Designing a minibinder against a Methanococcus O-methyltransferase

The target is an O-methyltransferase from Methanococcus, possibly a single domain of it: MNAEKYQNSFPIPAESPEKIDKIMLDTYFGAQKFYLLKTAIELKIFDYLSDSKTSKDLSSILDLDPVLTELMLKALYELGIISITSKNGETHYINTFASDNYLKMDSVYSKSPSISASFESINKWANLSEIMNGSKNEVMENAFFPEIIKRMANDCKCWELQKTVEYISKFSEFKSAKKLLDVAGGHGLYAISLGMLNENLNAFVFDLPDVTIETKKFIEKYDAKNVDTIAGNFFKDDFGEDFDIIFSSYNPGGKNPKVAKKVYNSLNTGGLFITKQAFPKLTKNMPDTLNNMEWNFNSFNSTGKGSIRYTFETDLIFEEYVSYLEKLGFEVLETKPVYELTEFKEEMFPNIIIVAKKIN

The starting design is a helical minibinder of 78 residues: GGKMSIGEAKYWLAKLADRVEDDDDLAEVREMAEELYDELQEMVEQAAEEGDELLALRAEVLAEAAEEIMEEVDEKMS

Co-folded model of the target and the binder:
Amino acid sequence: MNAEKYQNSFPIPAESPEKIDKIMLDTYFGAQKFYLLKTAIELKIFDYLSDSKTSKDLSSILDLDPVLTELMLKALYELGIISITSKNGETHYINTFASDNYLKMDSVYSKSPSISASFESINKWANLSEIMNGSKNEVMENAFFPEIIKRMANDCKCWELQKTVEYISKFSEFKSAKKLLDVAGGHGLYAISLGMLNENLNAFVFDLPDVTIETKKFIEKYDAKNVDTIAGNFFKDDFGEDFDIIFSSYNPGGKNPKVAKKVYNSLNTGGLFITKQAFPKLTKNMPDTLNNMEWNFNSFNSTGKGSIRYTFETDLIFEEYVSYLEKLGFEVLETKPVYELTEFKEEMFPNIIIVAKKIN
Amino acid sequence: GGKMSIGEAKYWLAKLADRVEDDDDLAEVREMAEELYDELQEMVEQAAEEGDELLALRAEVLAEAAEEIMEEVDEKMS
Repeated sequence: MNAEKYQNSFPIPAESPEKIDKIMLDTYFGAQKFYLLKTAIELKIFDYLSDSKTSKDLSSILDLDPVLTELMLKALYELGIISITSKNGETHYINTFASDNYLKMDSVYSKSPSISASFESINKWANLSEIMNGSKNEVMENAFFPEIIKRMANDCKCWELQKTVEYISKFSEFKSAKKLLDVAGGHGLYAISLGMLNENLNAFVFDLPDVTIETKKFIEKYDAKNVDTIAGNFFKDDFGEDFDIIFSSYNPGGKNPKVAKKVYNSLNTGGLFITKQAFPKLTKNMPDTLNNMEWNFNSFNSTGKGSIRYTFETDLIFEEYVSYLEKLGFEVLETKPVYELTEFKEEMFPNIIIVAKKIN
Repeated sequence: GGKMSIGEAKYWLAKLADRVEDDDDLAEVREMAEELYDELQEMVEQAAEEGDELLALRAEVLAEAAEEIMEEVDEKMS
């Protein structure tokens, strides 16, 4: 009777809650890690760890809770962001190469401003309920344009710029090139860098008039005498002609067939089109799904926005784009995932570099 | 059938590819991929007749993707 009453009062479900409990635990742990990292950057922890310190010394210097400071440092060590050493029997904490170069605010390679901007973007997700109910914001795409250009320049010059430019420099067509176009080149660092590696190259950064104002600041900063700008709209205006190399990296026209045809017409026969763009995959991928959600938090008022992040209605997927280049008269010499180009162990973004030669 | 757009074809290809990865009713996935292939081949022919070379190219590439799904299903079920 009591055993039957127990079973009737507390029936056990057919499946355990383990899957849900794990998902929720991992989500909570992810949120804790997010705020730990955000706070460590805000407190400038890494700026004080170029020389080793005990947690007691660090908490005293920064006027922080000594127990929480030690636990934060242990967590950062467990993440692999800082290292431990021993001095006089005491545990000392010190930056790794990565944190010393990428997370100190005063490092020339500092990623802290870009990381901080990324952390602020999570605030959009705090309003997801309102967004789901139809409260989308119309965004002026260029509202903070100069700041975005500066952050993009800082991010690429830390690694990807050098790996991309070194890869391009290996092609015999680059070594013999005299005229290069950087389509939607923004800050211009690719054109500037390639111009340093080939003294005979005249490079032109094609972008909107407002963008080329910022481009000229970078050209002046690096004293790039063989680099100039062309102000225009790559959807509407002609690029010019007789280019030996056309380079295009991470821009709104990068998967557009009309822009690709314009590139073909602007290249000399035997010239190279080199494009590095995001090509979202059709297969299941949680980060891509969340990025696509975020992409759809806002509406843009003047373009045929697609539902996939960084896509427009007329954009071609990777397979379509490669086939289209071949139908135009290109020979596709190489396709390479950018994570392989940068020698990363894992693909974090679906970015691909394509090298195509105009043969007709 | 109804007239399918390139966007609709991409949507269904993504759904079918996910189901193949998850081993979710592969026989149904195979049937749906074949139907999608046939619709895309019809789109290729119609676009070619209308002189829309870009639409014909896009439909052809997507038809190949549908065929690849069918081949993957056949391999898993063999």

Nothing here is measured in a lab: the structures are predicted, and every effect is judged by calculation.

The binder meets the target with its first and third helices. On helix 1, Ala17, Asp18 and Asp22 lie along a target loop at Thr283 and Lys284, while Lys10 forms a salt bridge with target Glu320. On helix 3, Leu54, Leu57, Arg58 and Val61 cover target Pro257 and parts of the loop and helix running from Asp315 to Lys327. All swaps are in the binder, and residues numbered above 78 belong to the target. Each design is built on and compared with the best so far, called the baseline.

Design 1. The swap is leucine 62 to methionine, on helix 3, where Leu62 only grazes target Ile317 and Glu320. The ranking is essentially unchanged. Met62 settles against Ile317, but this closer hydrophobic contact brings no evident benefit, and the baseline stands.

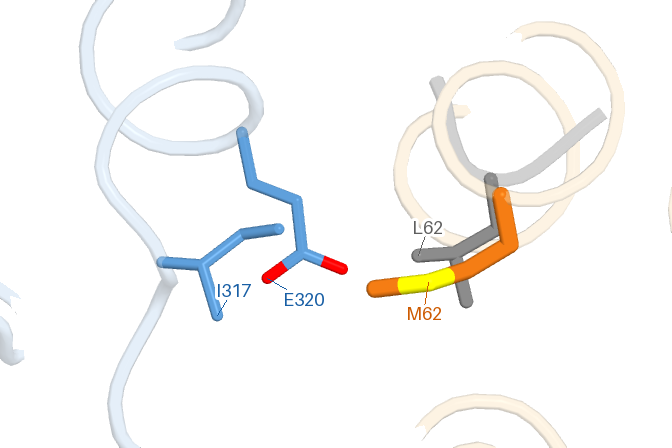
Leucine 62 to methionine near target Ile317 and Glu320, with the old side chain in gray, the new one in orange and target residues in blue. Here and below, any dashes link polar atoms that lie close in one sampled model; a bond that most other predictions lack is treated as absent in the text.

Design 2. Helix 1 takes two swaps, alanine 14 to glycine and glutamate 21 to glutamine. Ala14 brushes target Leu282, and Glu21 has no lasting target contact. The calculation strongly favors the pair. Gly14 lightly touches Leu282 and Thr283, Gln21 still has no partner, and binder Asp18 now rests on Thr283. Removing a methyl group may let the helix sit closer to the loop, though the lost charge at 21 could also matter. Both swaps enter the baseline.

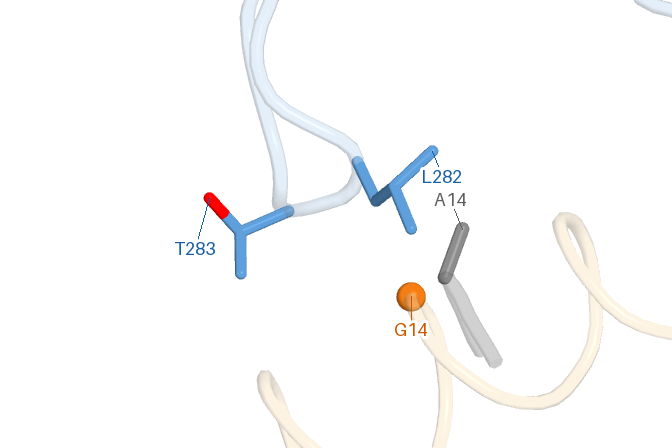
Alanine 14 to glycine, beside target Leu282 and Thr283.

Design 3. This design changes aspartate 18 to glutamate and leucine 54 to methionine. Asp18 lies against target Thr283 and Lys284 and hydrogen bonds to the Lys284 backbone; Leu54, on helix 3, sits on Pro257 and Tyr324. It ranks worse and is dropped. Met54 keeps the leucine's partners, but Glu18 retains only Thr283. Binder Asp22 also loses its salt bridge to Lys284, and Glu53 its packing on Lys327. The longer acid may fit the backbone poorly, although the methionine could share the blame.

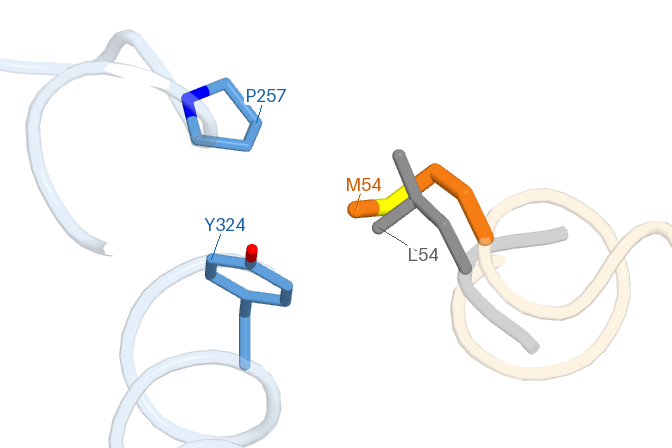
Leucine 54 to methionine, with target Pro257 and Tyr324.

Design 4. The swaps are glycine 14 to leucine and alanine 17 to aspartate. Both old residues skim the target loop, Gly14 at Leu282 and Thr283, and Ala17 at Thr283. The pair is expected to reduce affinity sharply and is discarded. No reliable binding arrangement emerges, so there are no new contacts to read. Added bulk or charge so near the loop plausibly obstructs helix 1.

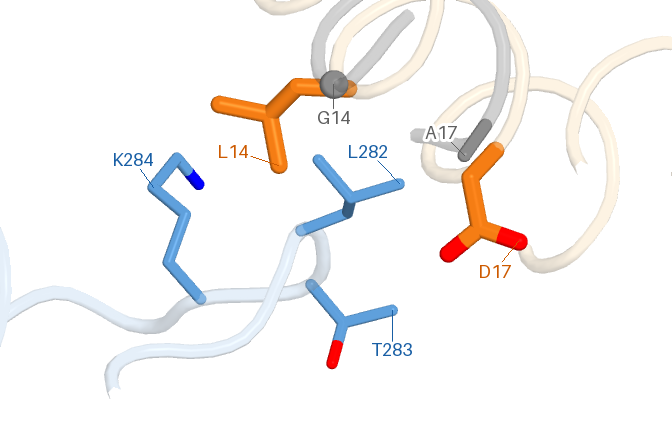
Glycine 14 to leucine and alanine 17 to aspartate, facing target Leu282, Thr283 and Lys284.

Design 5. Helix 1 changes leucine 13 to arginine and aspartate 18 to alanine. Leu13 leans on target Leu282, while Asp18 holds Thr283 and Lys284. The result ranks far worse, leaving the baseline in place. The binder cannot be positioned with confidence. Arginine puts a charge beside a hydrophobic side chain and alanine cannot make the aspartate's hydrogen bond, so either might be responsible.

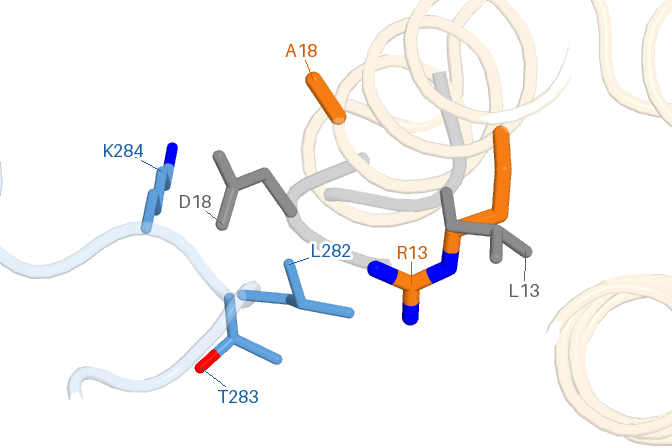
Leucine 13 to arginine and aspartate 18 to alanine, along target Leu282, Thr283 and Lys284.

Design 6. The swap is leucine 57 to serine, where the helix 3 leucine spans target Ser323, Tyr324 and Lys327. The calculation strongly disfavors it, and Leu57 stays. Ser57 hydrogen bonds to Ser323 and still meets Lys327, but leaves Tyr324. Binder Lys10 and Glu60 gain salt bridges to Glu320 and Lys327, respectively, while Glu53 lets go of Lys327 and Arg58 loses its hydrogen bond to the Asp315 backbone. The new polar contacts apparently cannot replace hydrophobic cover over the target helix.

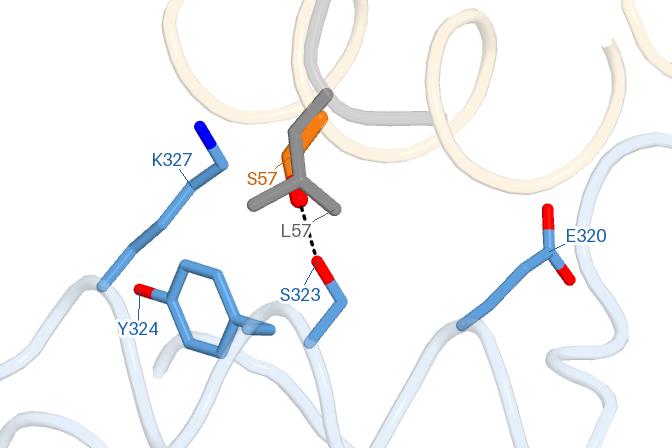
Leucine 57 to serine, over target Ser323, Tyr324 and Lys327.

Design 7. This design takes aspartate 22 to glutamate, at a helix 1 position that forms a salt bridge with target Lys284. It ranks worse and is set aside. Glu22 finds no stable partner, and the bridge from binder Glu53 to Lys327 also disappears. Since the charge is the same, the extra methylene probably misplaces the carboxylate.

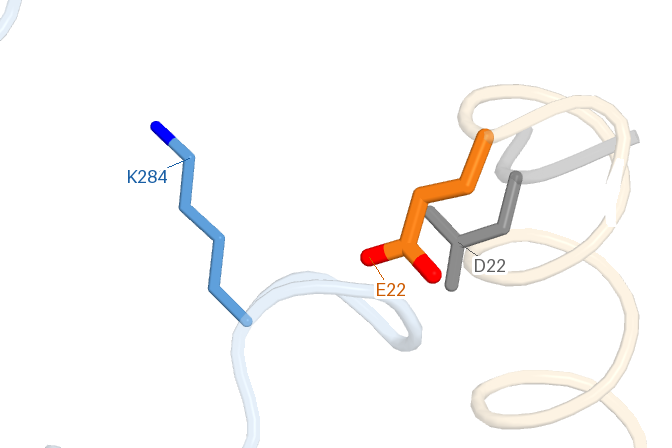
Aspartate 22 to glutamate, near target Lys284.

Design 8. The swaps are tyrosine 11 to threonine and glycine 14 to phenylalanine. Tyr11 has no persistent target contact, and Gly14 just reaches Leu282 and Thr283. Predicted affinity falls steeply, so neither is kept. Thr11 grazes Ser307, Phe14 presses on Pro280, Lys281, Leu282 and Ile308, and the binder shifts. Binder Leu62 gains packing on Ile317, but Lys10 comes off Leu282 and Asp18 off Thr283. As with design 4, bulk at 14 may displace the helix, though neither design tests this alone.

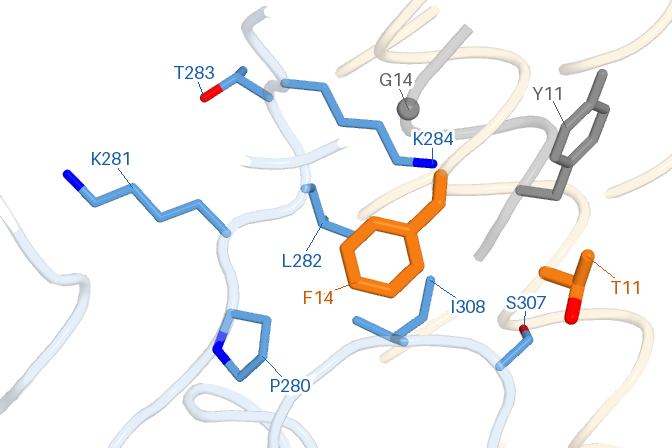
Tyrosine 11 to threonine and glycine 14 to phenylalanine, with target Pro280 through Lys284, Ser307 and Ile308.

Design 9. Helix 3 changes alanine 65 to methionine, at a position with no steady hold on the target. This swap is expected to enhance affinity. Met65 reaches target Ile317 and Glu319, and binder Lys10 regains its bridge to Glu320, although Glu53 stops packing on Lys327. The long, flexible side chain likely covers hydrophobic surface that alanine cannot reach. Met65 joins the baseline.

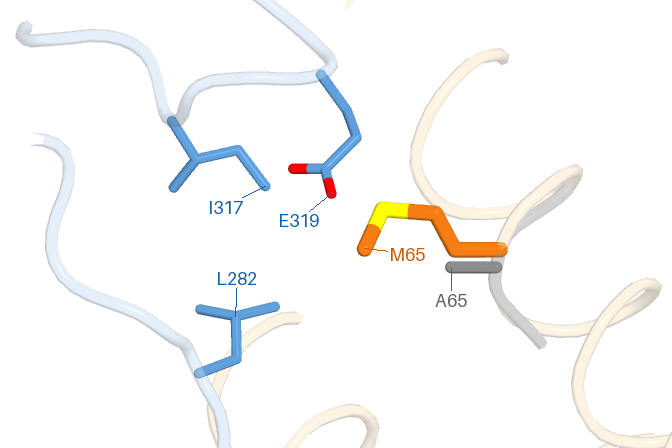
Alanine 65 to methionine, near target Leu282, Ile317 and Glu319.

Design 10. The swaps are arginine 58 to lysine and methionine 65 to lysine. Arg58 lies on target Leu316 and Glu320, bridges to Glu320 and hydrogen bonds to the Asp315 backbone; Met65 covers Ile317 and Glu319. The pair is heavily disfavored by the calculation and rejected. Lys58 keeps the packing but neither polar link. Lys65 leaves Ile317, touches Leu282 and bridges to Glu319, while binder Leu57 adds contact with Glu320. Losing arginine's broad hydrogen-bonding group, methionine's hydrophobic contact, or both could explain the drop.

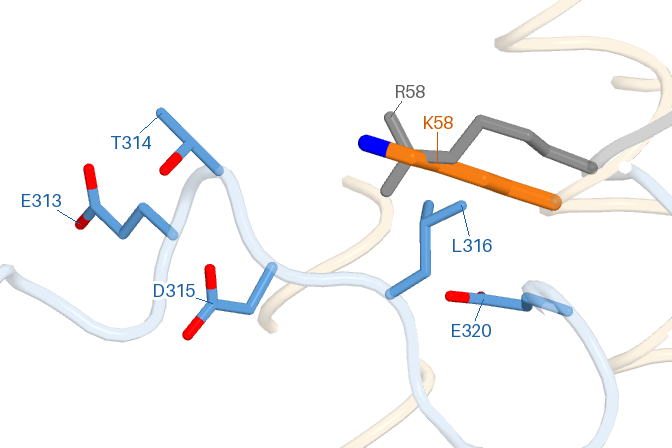
Arginine 58 to lysine, with target Asp315, Leu316 and Glu320.

Design 11. The swap is lysine 10 to leucine. The helix 1 lysine rests on target Leu282 and Ile317 and pairs with Glu320. The calculation shows no real preference, so the baseline holds. Leu10 keeps both hydrophobic partners, while the salt bridge goes, as does the hydrogen bond from binder Arg58 to Asp315. A positive charge at 10 seems dispensable.

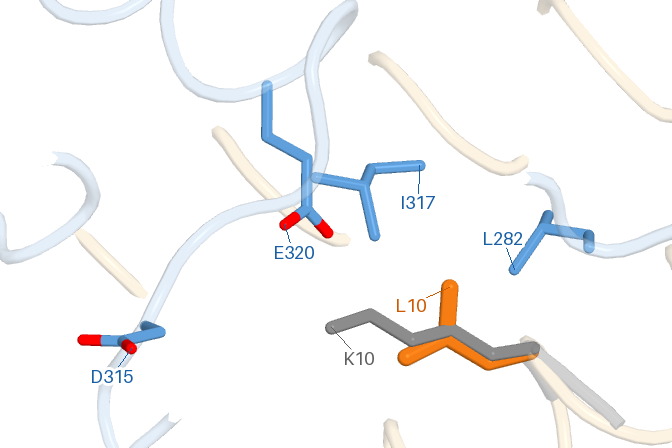
Lysine 10 to leucine, among target Leu282, Ile317 and Glu320.

Design 12. Helix 1 takes glycine 7 to lysine and lysine 10 to glutamine. Gly7 makes no regular target contact, while Lys10 meets Leu282, Ile317 and Glu320. This design ranks better. Lys7 only brushes Glu313, and Gln10 stays on Leu282, leaves Ile317 and hydrogen bonds to Glu320. Lysine may steady the helix or complement the acidic surface, and glutamine keeps a polar link, but their contributions cannot be separated. Both carry forward.

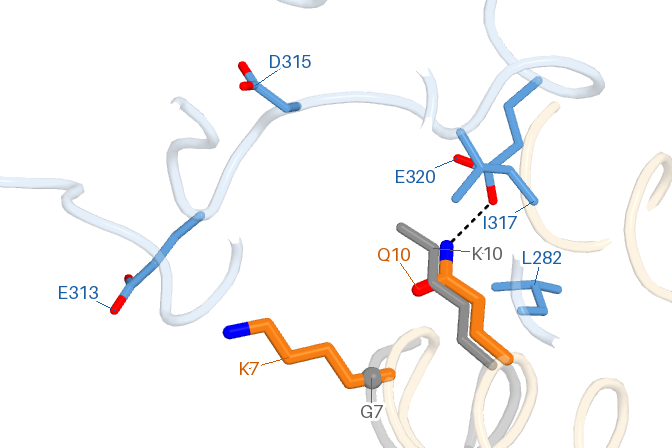
Glycine 7 to lysine and lysine 10 to glutamine, near target Leu282, Glu313 and Glu320.

Design 13. The swaps on helix 3 are leucine 54 to tyrosine and leucine 62 to phenylalanine. Leu54 sits on target Pro257 and Tyr324, and Leu62 lightly touches Ile317 and Glu320. The design ranks much worse and is abandoned. The prediction settles on no dependable placement. One or both rigid rings may be too large for the space between the proteins.

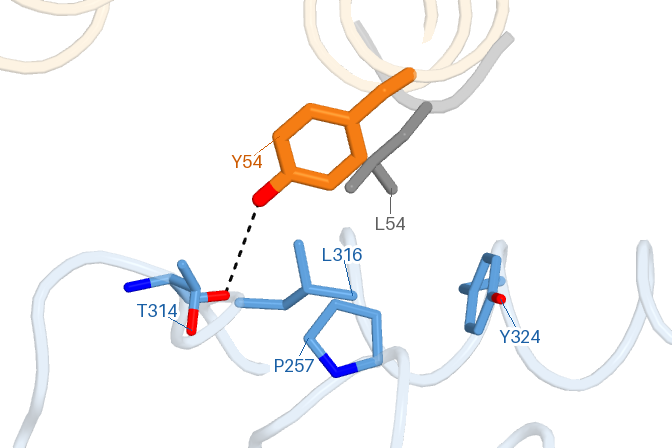
Leucine 54 to tyrosine, with target Pro257, Leu316 and Tyr324.

Design 14. This design changes alanine 17 to valine and leucine 57 to phenylalanine. Ala17 skims target Thr283, and Leu57 covers Ser323, Tyr324 and Lys327. The calculation disfavors it, and the baseline remains. Val17 meets Thr283 more fully, Phe57 keeps the leucine's partners, and binder Gln10 gains Ile317, but Leu54 loses Tyr324. The ring may crowd its neighbor, though valine's poorer helix-forming tendency could also contribute.

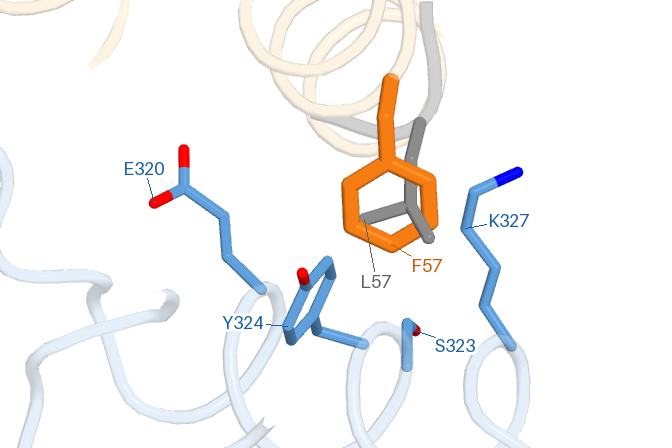
Leucine 57 to phenylalanine, over target Ser323, Tyr324 and Lys327.

The best overall is design 12, which carries Lys7, Gln10, Gly14, Gln21 and Met65. It ranks far better than the start, and its interface is predicted with confidence.

Its sequence is: GGKMSIKEAQYWLGKLADRVQDDDDLAEVREMAEELYDELQEMVEQAAEEGDELLALRAEVLAEMAEEIMEEVDEKMS

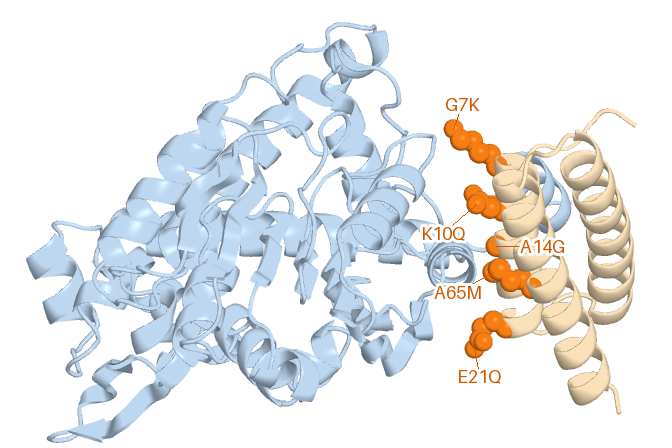
The whole final complex, with the target in pale blue, the binder in pale orange and side chains that differ from the start as orange spheres.

The predictions favor a binder that pairs a close polar fit to the target's Leu282 to Lys284 loop with moderately sized hydrophobic side chains over the neighboring helix. On binder helix 1, that means short aspartates at 18 and 22 for target Lys284, leucine at 13 beside Leu282, and small residues at 14 and 17. Position 10 is more tolerant, with glutamine accompanying Lys7 in the best design. On helix 3, the preferred pattern is leucines at 54 and 57 around target Tyr324, arginine at 58 for Asp315 and Glu320, and methionine at 65 against Ile317 and Glu319. Val61 also covers Glu319 and Glu320 but is never varied.

Taken alone, serine at 57 and glutamate at 22 are disfavored. On the weaker evidence of paired swaps, the predictions also advise against bulk at 14 or 17, replacing Asp18, charge at 13, aromatic rings at 54, 57 or 62, and lysine at 58 or 65.